# Editing a minibinder against ribosome recycling factor

The target was ribosome recycling factor from Candidatus Jorgensenbacteria.

Target sequence: MDEIYKRLSAQIDSVINTFHEELSGVRTNRPNAGMVDGIKVSYYDQMTPLKHLGSVSVVPPRELHVQVWDASAIPLVIKAIEASSLGLSVTADGNVIRLFLPELSGERREELVKHVKKIAEQYKIQIRHWRDEFNKEVQKNFDAGDIAEDARFRSREEIQKIIDAGNGKIEALLESKIAEVKE

Starting binder: SRLLRMMEEILEEAGGNPTEEEYQRTAKLLMKLVREYDEEVKRRRREGDLDGAEEDERELKEMIKIMFAFLAQ

Structure prediction before any mutation:
Amino acid sequence: MDEIYKRLSAQIDSVINTFHEELSGVRTNRPNAGMVDGIKVSYYDQMTPLKHLGSVSVVPPRELHVQVWDASAIPLVIKAIEASSLGLSVTADGNVIRLFLPELSGERREELVKHVKKIAEQYKIQIRHWRDEFNKEVQKNFDAGDIAEDARFRSREEIQKIIDAGNGKIEALLESKIAEVKE
Amino acid sequence: SRLLRMMEEILEEAGGNPTEEEYQRTAKLLMKLVREYDEEVKRRRREGDLDGAEEDERELKEMIKIMFAFLAQ
Repeated sequence: MDEIYKRLSAQIDSVINTFHEELSGVRTNRPNAGMVDGIKVSYYDQMTPLKHLGSVSVVPPRELHVQVWDASAIPLVIKAIEASSLGLSVTADGNVIRLFLPELSGERREELVKHVKKIAEQYKIQIRHWRDEFNKEVQKNFDAGDIAEDARFRSREEIQKIIDAGNGKIEALLESKIAEVKE
Repeated sequence: SRLLRMMEEILEEAGGNPTEEEYQRTAKLLMKLVREYDEEVKRRRREGDLDGAEEDERELKEMIKIMFAFLAQ
């Protein structure tokens, strides 16, 4: 029985982690260094990841700073960022390139809130699926005589506790993301 | 070859498992050496000093290769 709860908890944690990852792909007004991970710069005739040519840092509320190690690369880095279609505004300040995130409109924020709520519902459906699958396993064990009725009752209660905690984590992540979108 | 030895010494000091600070410092030093030599080779070519130009270009390419091998780790 303890093995069943461990397996269920692992499945629920996997659902939550995948949900969290999907939320991280939803753009907000908060800058993050991952936004520029895909940018490659032609440096000494080699396409080189931006992160190899300098350090990327977040400067709240809406800036990224790229400190470029070789000043001669600065025009090359700017060209690559401008070509990237990320919609970032770019300014050079010495060896530091400042990237500015444009602010989302109120209408776009409302669309994103609806979108993340829809995503959360899809992951709650997955959590319900695992509840149902594990309740079926408990019922099967009872029908086979492997567990008694009182163990069946306790197992269903423990399964529900795991499900409720998982749904609580989904809601907490959702509320955190909605707050981030509305900033 | 003097600059190549300097690059090798810089890499030896950084070790095979640098901290983030050590990586950044080493990357800056390697890029500086490559840039300075590249500029010197270009200056000599502009001024018509072609003695050893072929060897200089070969050494620069090797320095660039070493730099990128470090950056990629």

Every structure and outcome here was computed from modelled interfaces, and none was measured.

## Phe68 to Tyr

Carrying Phe68 to Tyr, the binder formed a weaker predicted interaction with the target than the starting design did. Phe68, on the binder's third helix, had rested against the target's Tyr43, Tyr44, Gln46 and Thr48. Tyrosine adds only a hydroxyl, yet the variant could not be placed reliably. Perhaps a polar tip was awkward in that spot. The starting binder remained the working design.

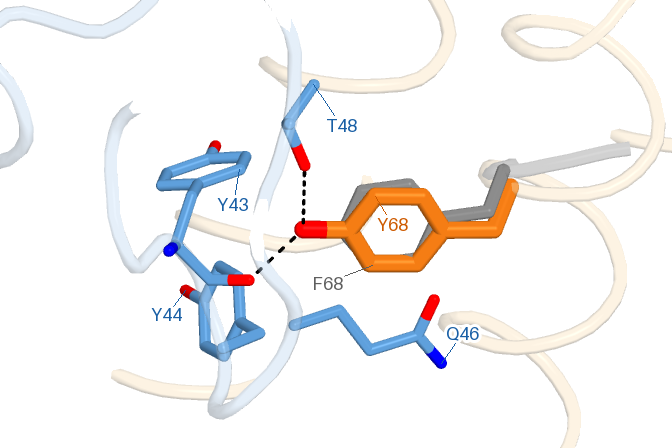
Phe68 to Tyr beside the target's Tyr43, Tyr44, Gln46 and Thr48, with the old side chain gray, the new one orange and target residues blue. The close-ups each come from a single predicted structure, whose polar contacts are dashed; the text follows the consensus of the predictions, so the two can differ.

## Ile64 to Leu

Through Ile64 to Leu, the binder's predicted affinity rose. This position, also on the third helix, lay against the target's Tyr44 before and after, so the contacts alone don't tell us why. Leucine branches farther from the backbone and generally suits a helix better, which may have helped it settle against the ring. Leu64 entered the working design.

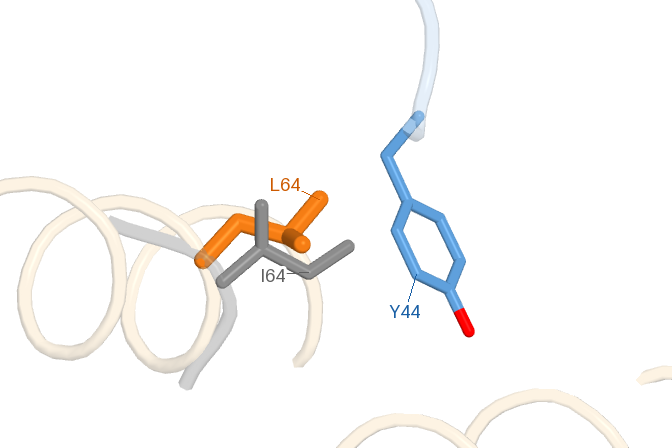
Ile64 to Leu next to the target's Tyr44.

## Glu40 to Leu

With Glu40 to Leu applied, predicted binding was greatly reduced. Glu40, on the binder's second helix, had no lasting contact with the target, and the variant had no dependable binding position. Replacing a charge with a greasy side chain might have disturbed the binder itself, but that is a guess. The edit was dropped.

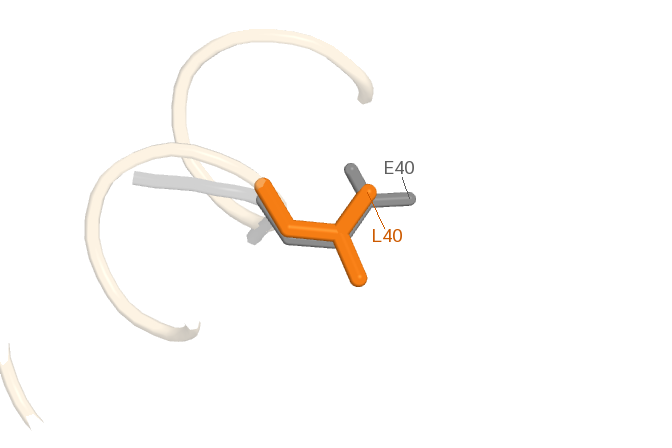
Glu40 to Leu, with no target residue near enough to draw.

## Met31 to Ile and Ala72 to His

If I had to sum up the prediction for Met31 to Ile with Ala72 to His in a word, it'd be neutral. On the second helix, Ile31 kept methionine's contacts with the target's Leu53, Trp69 and Asp70 and added Tyr43. Ala72 had grazed the target's His52, whereas His72 grazed Gln46, Met47 and Thr48.

Elsewhere, the binder's Tyr23 met His52, its Arg35 packed against Asp70, and its Asp38 hydrogen-bonded to Tyr44, while its Leu71 stopped packing against His52. Gains and losses may have cancelled, and neither edit was kept.

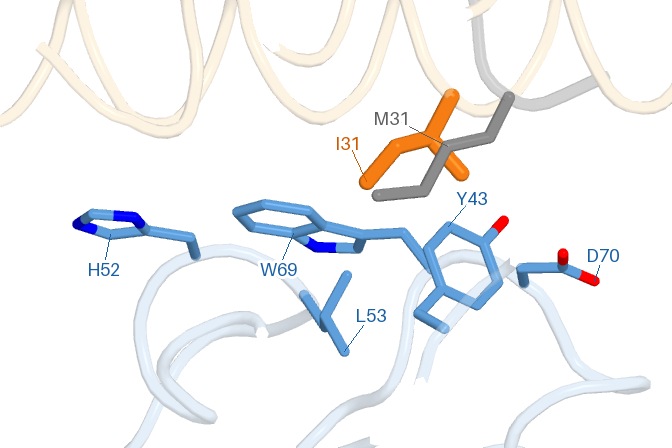
Met31 to Ile among the target's Tyr43, His52, Leu53, Trp69 and Asp70.

## Phe68 to Tyr, alongside Leu64

All told, the Phe68 to Tyr variant, now made with Leu64 present, was predicted to bind more weakly than the working design. This time we could see the contacts. Tyr68 hydrogen-bonded to the target's Thr48 and the backbone of Tyr43, and still leaned on Gln46 and Thr48, but phenylalanine's packing against Tyr43 and Tyr44 was gone. The new bonds apparently did not repay that loss, so Phe68 stayed.

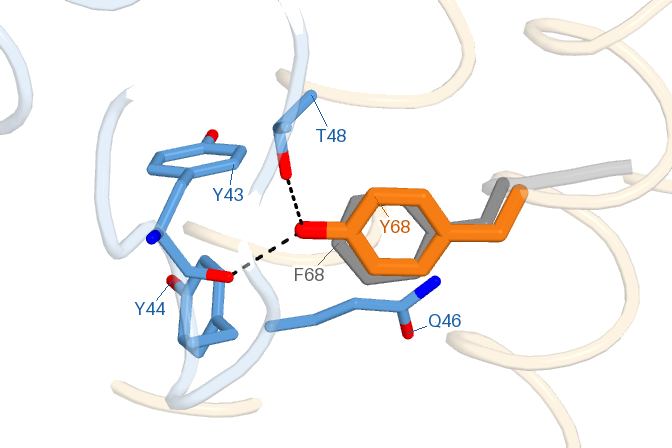
Phe68 to Tyr with the target's Tyr43, Tyr44, Gln46 and Thr48.

## Gln24 to Glu

Under the Gln24 to Glu variant, the modelled interaction was favoured. Gln24, on the second helix, had simply lain against the target's Trp69. Glutamate kept that contact and added hydrogen bonds to Ser55 and Trp69. A carboxylate is a good acceptor for a serine hydroxyl or an indole NH, which plausibly explains the gain. Glu24 was carried forward.

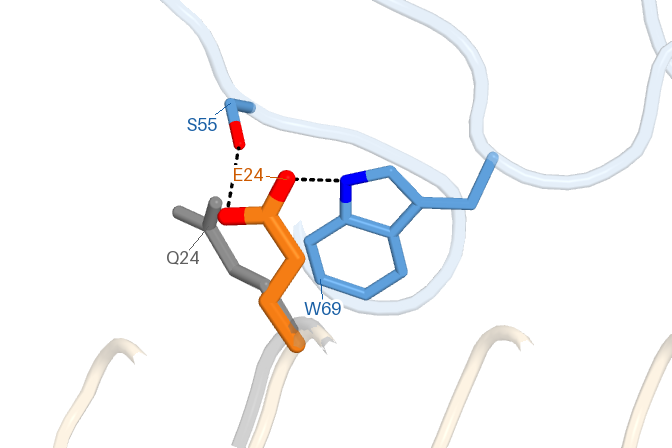
Gln24 to Glu near the target's Ser55 and Trp69.

## Arg35 to Ala

Carrying Arg35 to Ala, the binder formed a far weaker predicted interaction than the working design. Arg35 had reached from the second helix to make a salt bridge with the target's Asp70. Alanine has neither the reach nor the charge, and no trustworthy arrangement of the complex emerged. I take that salt bridge to be an anchor. Arg35 was retained.

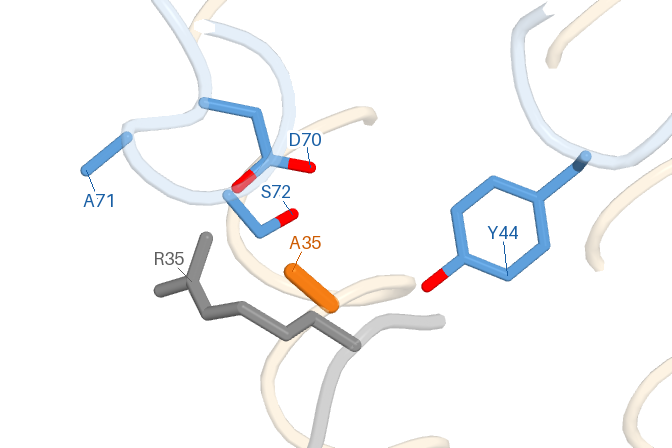
Arg35 to Ala with the target's Tyr44, Asp70, Ala71 and Ser72.

## Asp38 to Tyr

Through Asp38 to Tyr, predicted affinity fell sharply. Asp38, on the second helix, had touched the target's Tyr44. The tyrosine did too, and also packed against and hydrogen-bonded to Asp45, but the whole binder shifted. Its Lys61 now met the target's Gln46, and its Leu64 met Tyr43 and Gln46.

Meanwhile the binder's Tyr23 lost the contact it had by then with Trp69, and Glu24 lost its hydrogen bonds to Ser55 and Trp69. The bulky ring seemingly bought local contacts at the expense of more valuable ones. It was not kept.

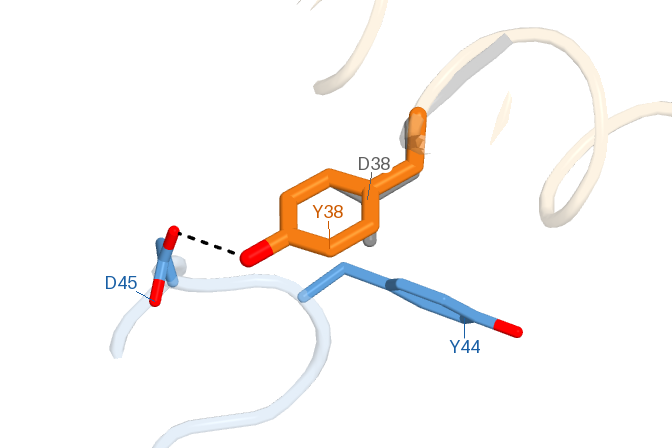
Asp38 to Tyr beside the target's Tyr44 and Asp45, with the old binder laid onto the new pose.

## Leu64 to Trp

With Leu64 to Trp applied, computed binding was severely reduced. Leucine had fitted against the target's Tyr44, whereas the tryptophan variant found no convincing way to dock. Since isoleucine and leucine had both been accommodated, the large indole was probably too much for the space. Leu64 stayed.

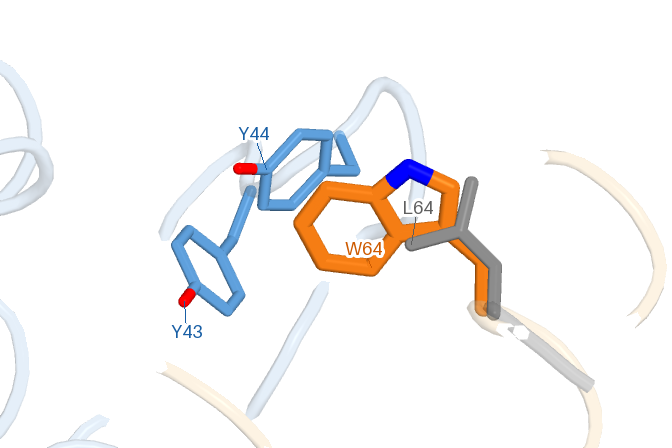
Leu64 to Trp near the target's Tyr43 and Tyr44, with the variant laid onto the earlier design's pose.

## Glu24 to Asp and Asp38 to Asn

My verdict on the prediction for Glu24 to Asp with Asp38 to Asn would be much worse. Asp24 still touched the target's Trp69, but the hydrogen bonds to Ser55 and Trp69 disappeared. Asn38 only brushed Tyr44, and the binder's Tyr23 came off Trp69. Aspartate is one carbon shorter than glutamate and may have fallen short of its partners, though we can't divide the blame between the edits. Both were discarded.

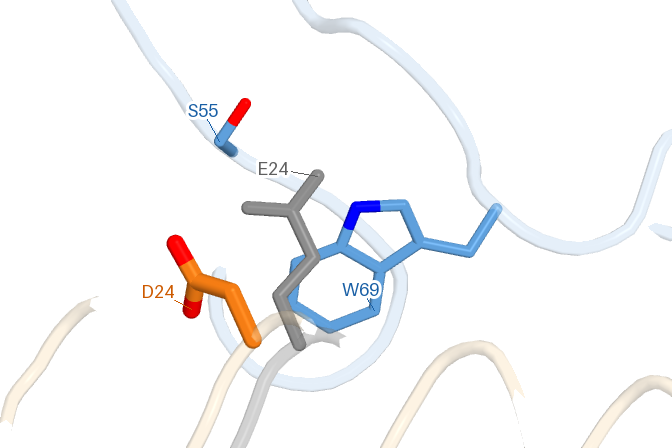
Glu24 to Asp facing the target's Ser55 and Trp69.

## Leu71 to Ile

All told, the Leu71 to Ile variant was predicted to bind much as the working design did. Both side chains, near the end of the third helix, lay against the target's His52. Ile71 also showed a backbone hydrogen bond to His52, as leucine had in the starting design. Either branching pattern seemed acceptable, and Leu71 remained.

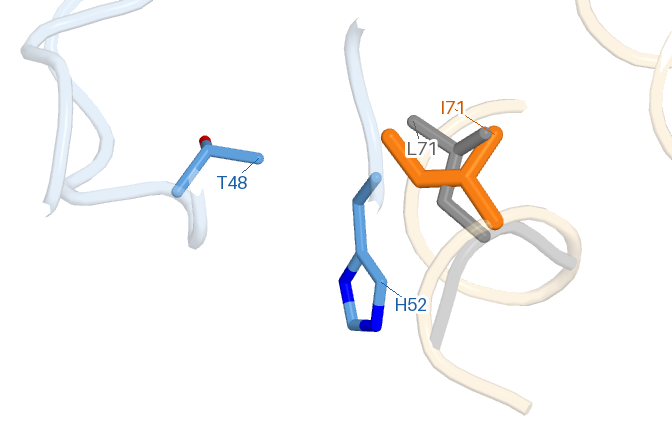
Leu71 to Ile beside the target's Thr48 and His52.

## Tyr23 to Met

Under the Tyr23 to Met variant, the modelled interaction was strongly disfavoured. Tyr23, on the second helix, had packed against the target's Trp69, and methionine made no persistent contact. The binder's Glu24 also lost its hydrogen bonds to Ser55 and Trp69, and its Met67 left the target's Tyr43. The rigid ring may have been steadying its neighbours as well as touching Trp69. Tyr23 was retained.

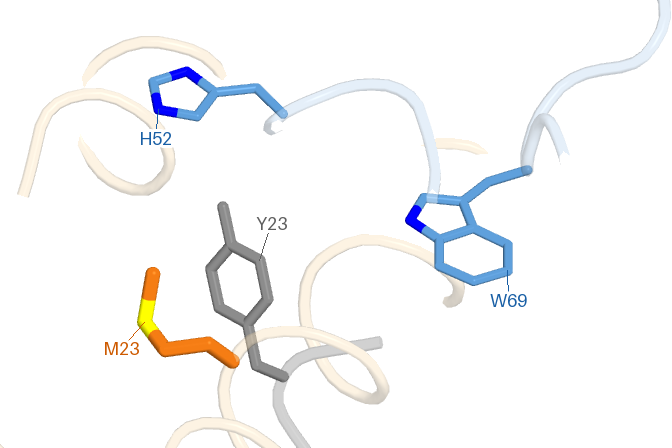
Tyr23 to Met with the target's His52 and Trp69.

## Glu24 to Met

Carrying Glu24 to Met, the binder formed a much weaker predicted interaction than the working design. Methionine still lay against the target's Trp69 but made no hydrogen bond to it or to Ser55. So glutamine, aspartate and methionine all touched Trp69, yet only glutamate made those bonds, suggesting that length and charge were needed together. Glu24 stayed.

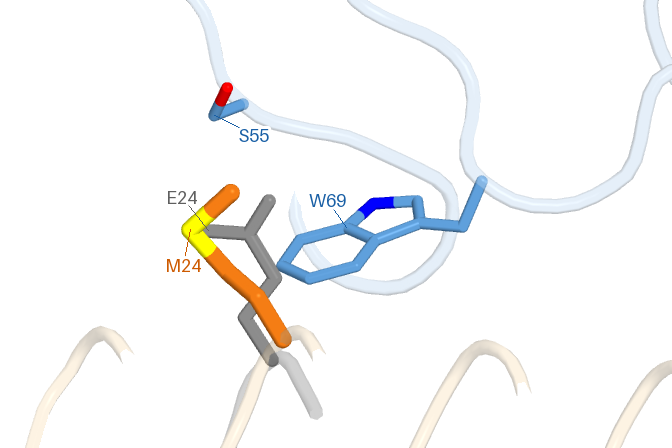
Glu24 to Met near the target's Ser55 and Trp69.

## Leu11 to Val and Glu20 to Pro

Through Leu11 to Val and Glu20 to Pro together, predicted affinity rose. Neither position, on the first and second helices respectively, held a steady contact with the target before or after. The binder's Asp38 even loosened from the target's Tyr44, so the contacts don't explain the gain. Proline can stabilise the start of a helix, but neither edit was tested alone. Both joined the working design.

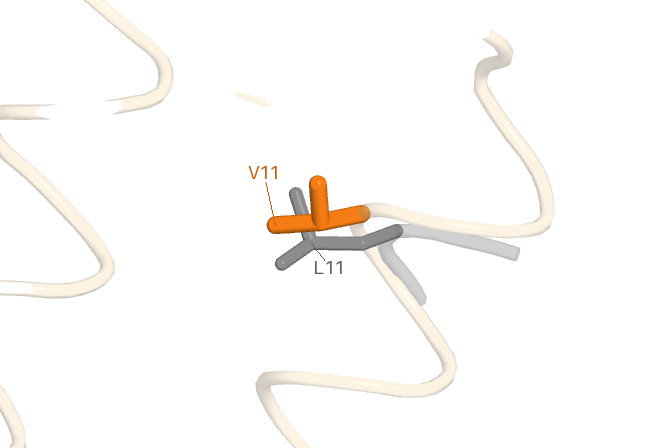
Leu11 to Val, with no target residue close enough to show.

## Val34 to Met and Phe68 to Met

With Val34 to Met and Phe68 to Met applied, predicted binding was greatly reduced. On the second helix, Met34 touched the target's Tyr44 as valine had. Met68 kept Gln46 and Thr48 but lost Tyr43 and Tyr44. The binder's Met67 moved from Tyr43 to Tyr44, and its Leu71 stopped packing against His52. The losses at 68 echoed those seen with tyrosine, although Met34 may also have contributed. Neither edit was kept.

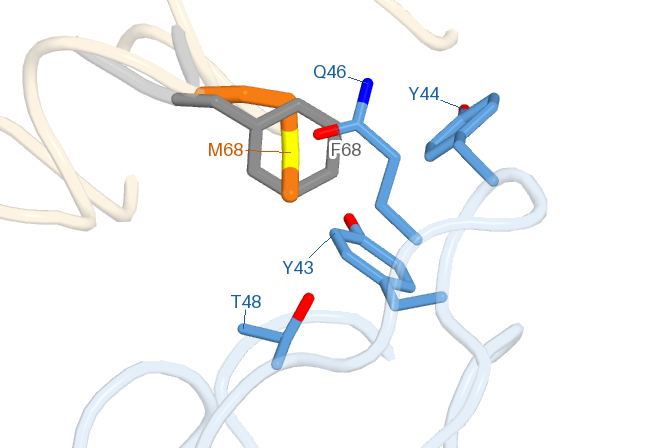
Phe68 to Met among the target's Tyr43, Tyr44, Gln46 and Thr48.

## Asp38 to His and Leu64 to Pro

In a word, the prediction for Asp38 to His with Leu64 to Pro was worse. His38 packed against the target's Tyr44, which aspartate by now only skimmed, while Pro64 nearly lost leucine's contact with that ring. Proline within a helix disrupts backbone hydrogen bonding, making it my suspect, but the pairing leaves that unproven. The working design stood.

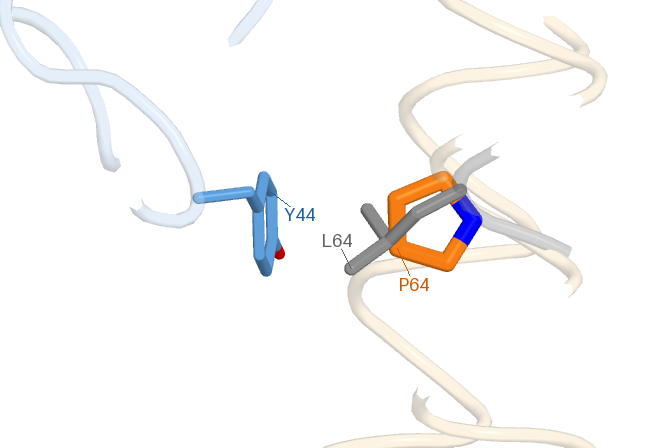
Leu64 to Pro next to the target's Tyr44.

## Glu39 to Arg and Arg45 to Lys

All told, the variant with Glu39 to Arg and Arg45 to Lys was predicted to bind about the same. Neither of these second-helix positions engaged the target consistently, before or after. Both stayed charged, which may be why even a charge reversal was tolerated. The edits were not adopted.

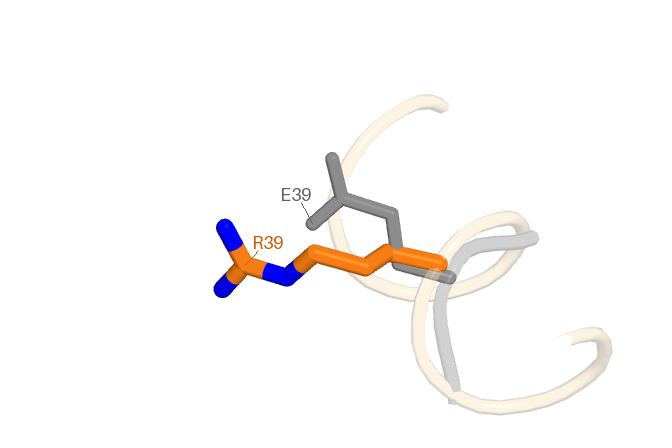
Glu39 to Arg, with no target residue within drawing range.

## The resulting design and its interface

The best design combined Ile64 to Leu, Gln24 to Glu, Leu11 to Val and Glu20 to Pro. It was predicted to bind far better than the start, with a confidently modelled interface.

Final binder: SRLLRMMEEIVEEAGGNPTPEEYERTAKLLMKLVREYDEEVKRRRREGDLDGAEEDERELKEMLKIMFAFLAQ

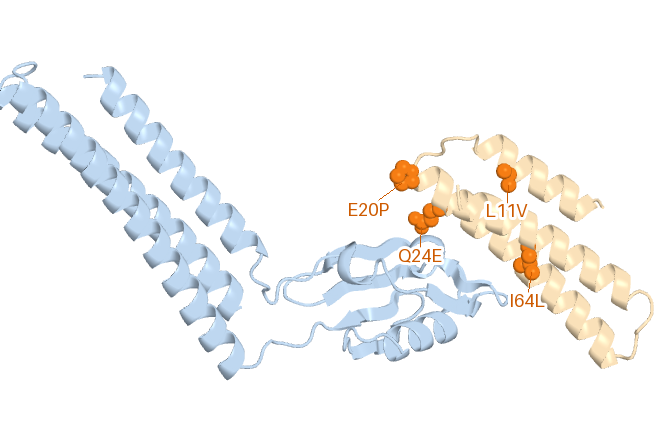
The whole final complex, with the target pale blue, the binder pale orange and side chains that differ from the start as orange spheres.

So what did this target want? Around its Trp69, the predictions favoured an aromatic ring at binder position 23 and glutamate at 24, long enough to hydrogen-bond to Ser55 and Trp69. The binder's Ala27, Lys28 and hydrophobic Met31 completed that patch, and its Arg35 supplied a long, positive partner for the target's Asp70.

Around the target's Tyr43 and Tyr44, the predictions favoured phenylalanine at binder position 68 and a medium-sized leucine at 64, supported by Val34 and Met67. Either leucine or isoleucine at 71 suited the target's His52. Away from the interface, Val11 and Pro20 were favoured as a pair.

The predictions argued against tyrosine at 38 or 68, tryptophan at 64, leucine at 40, and any edit that gave up the Glu24 hydrogen bonds or the Arg35 salt bridge.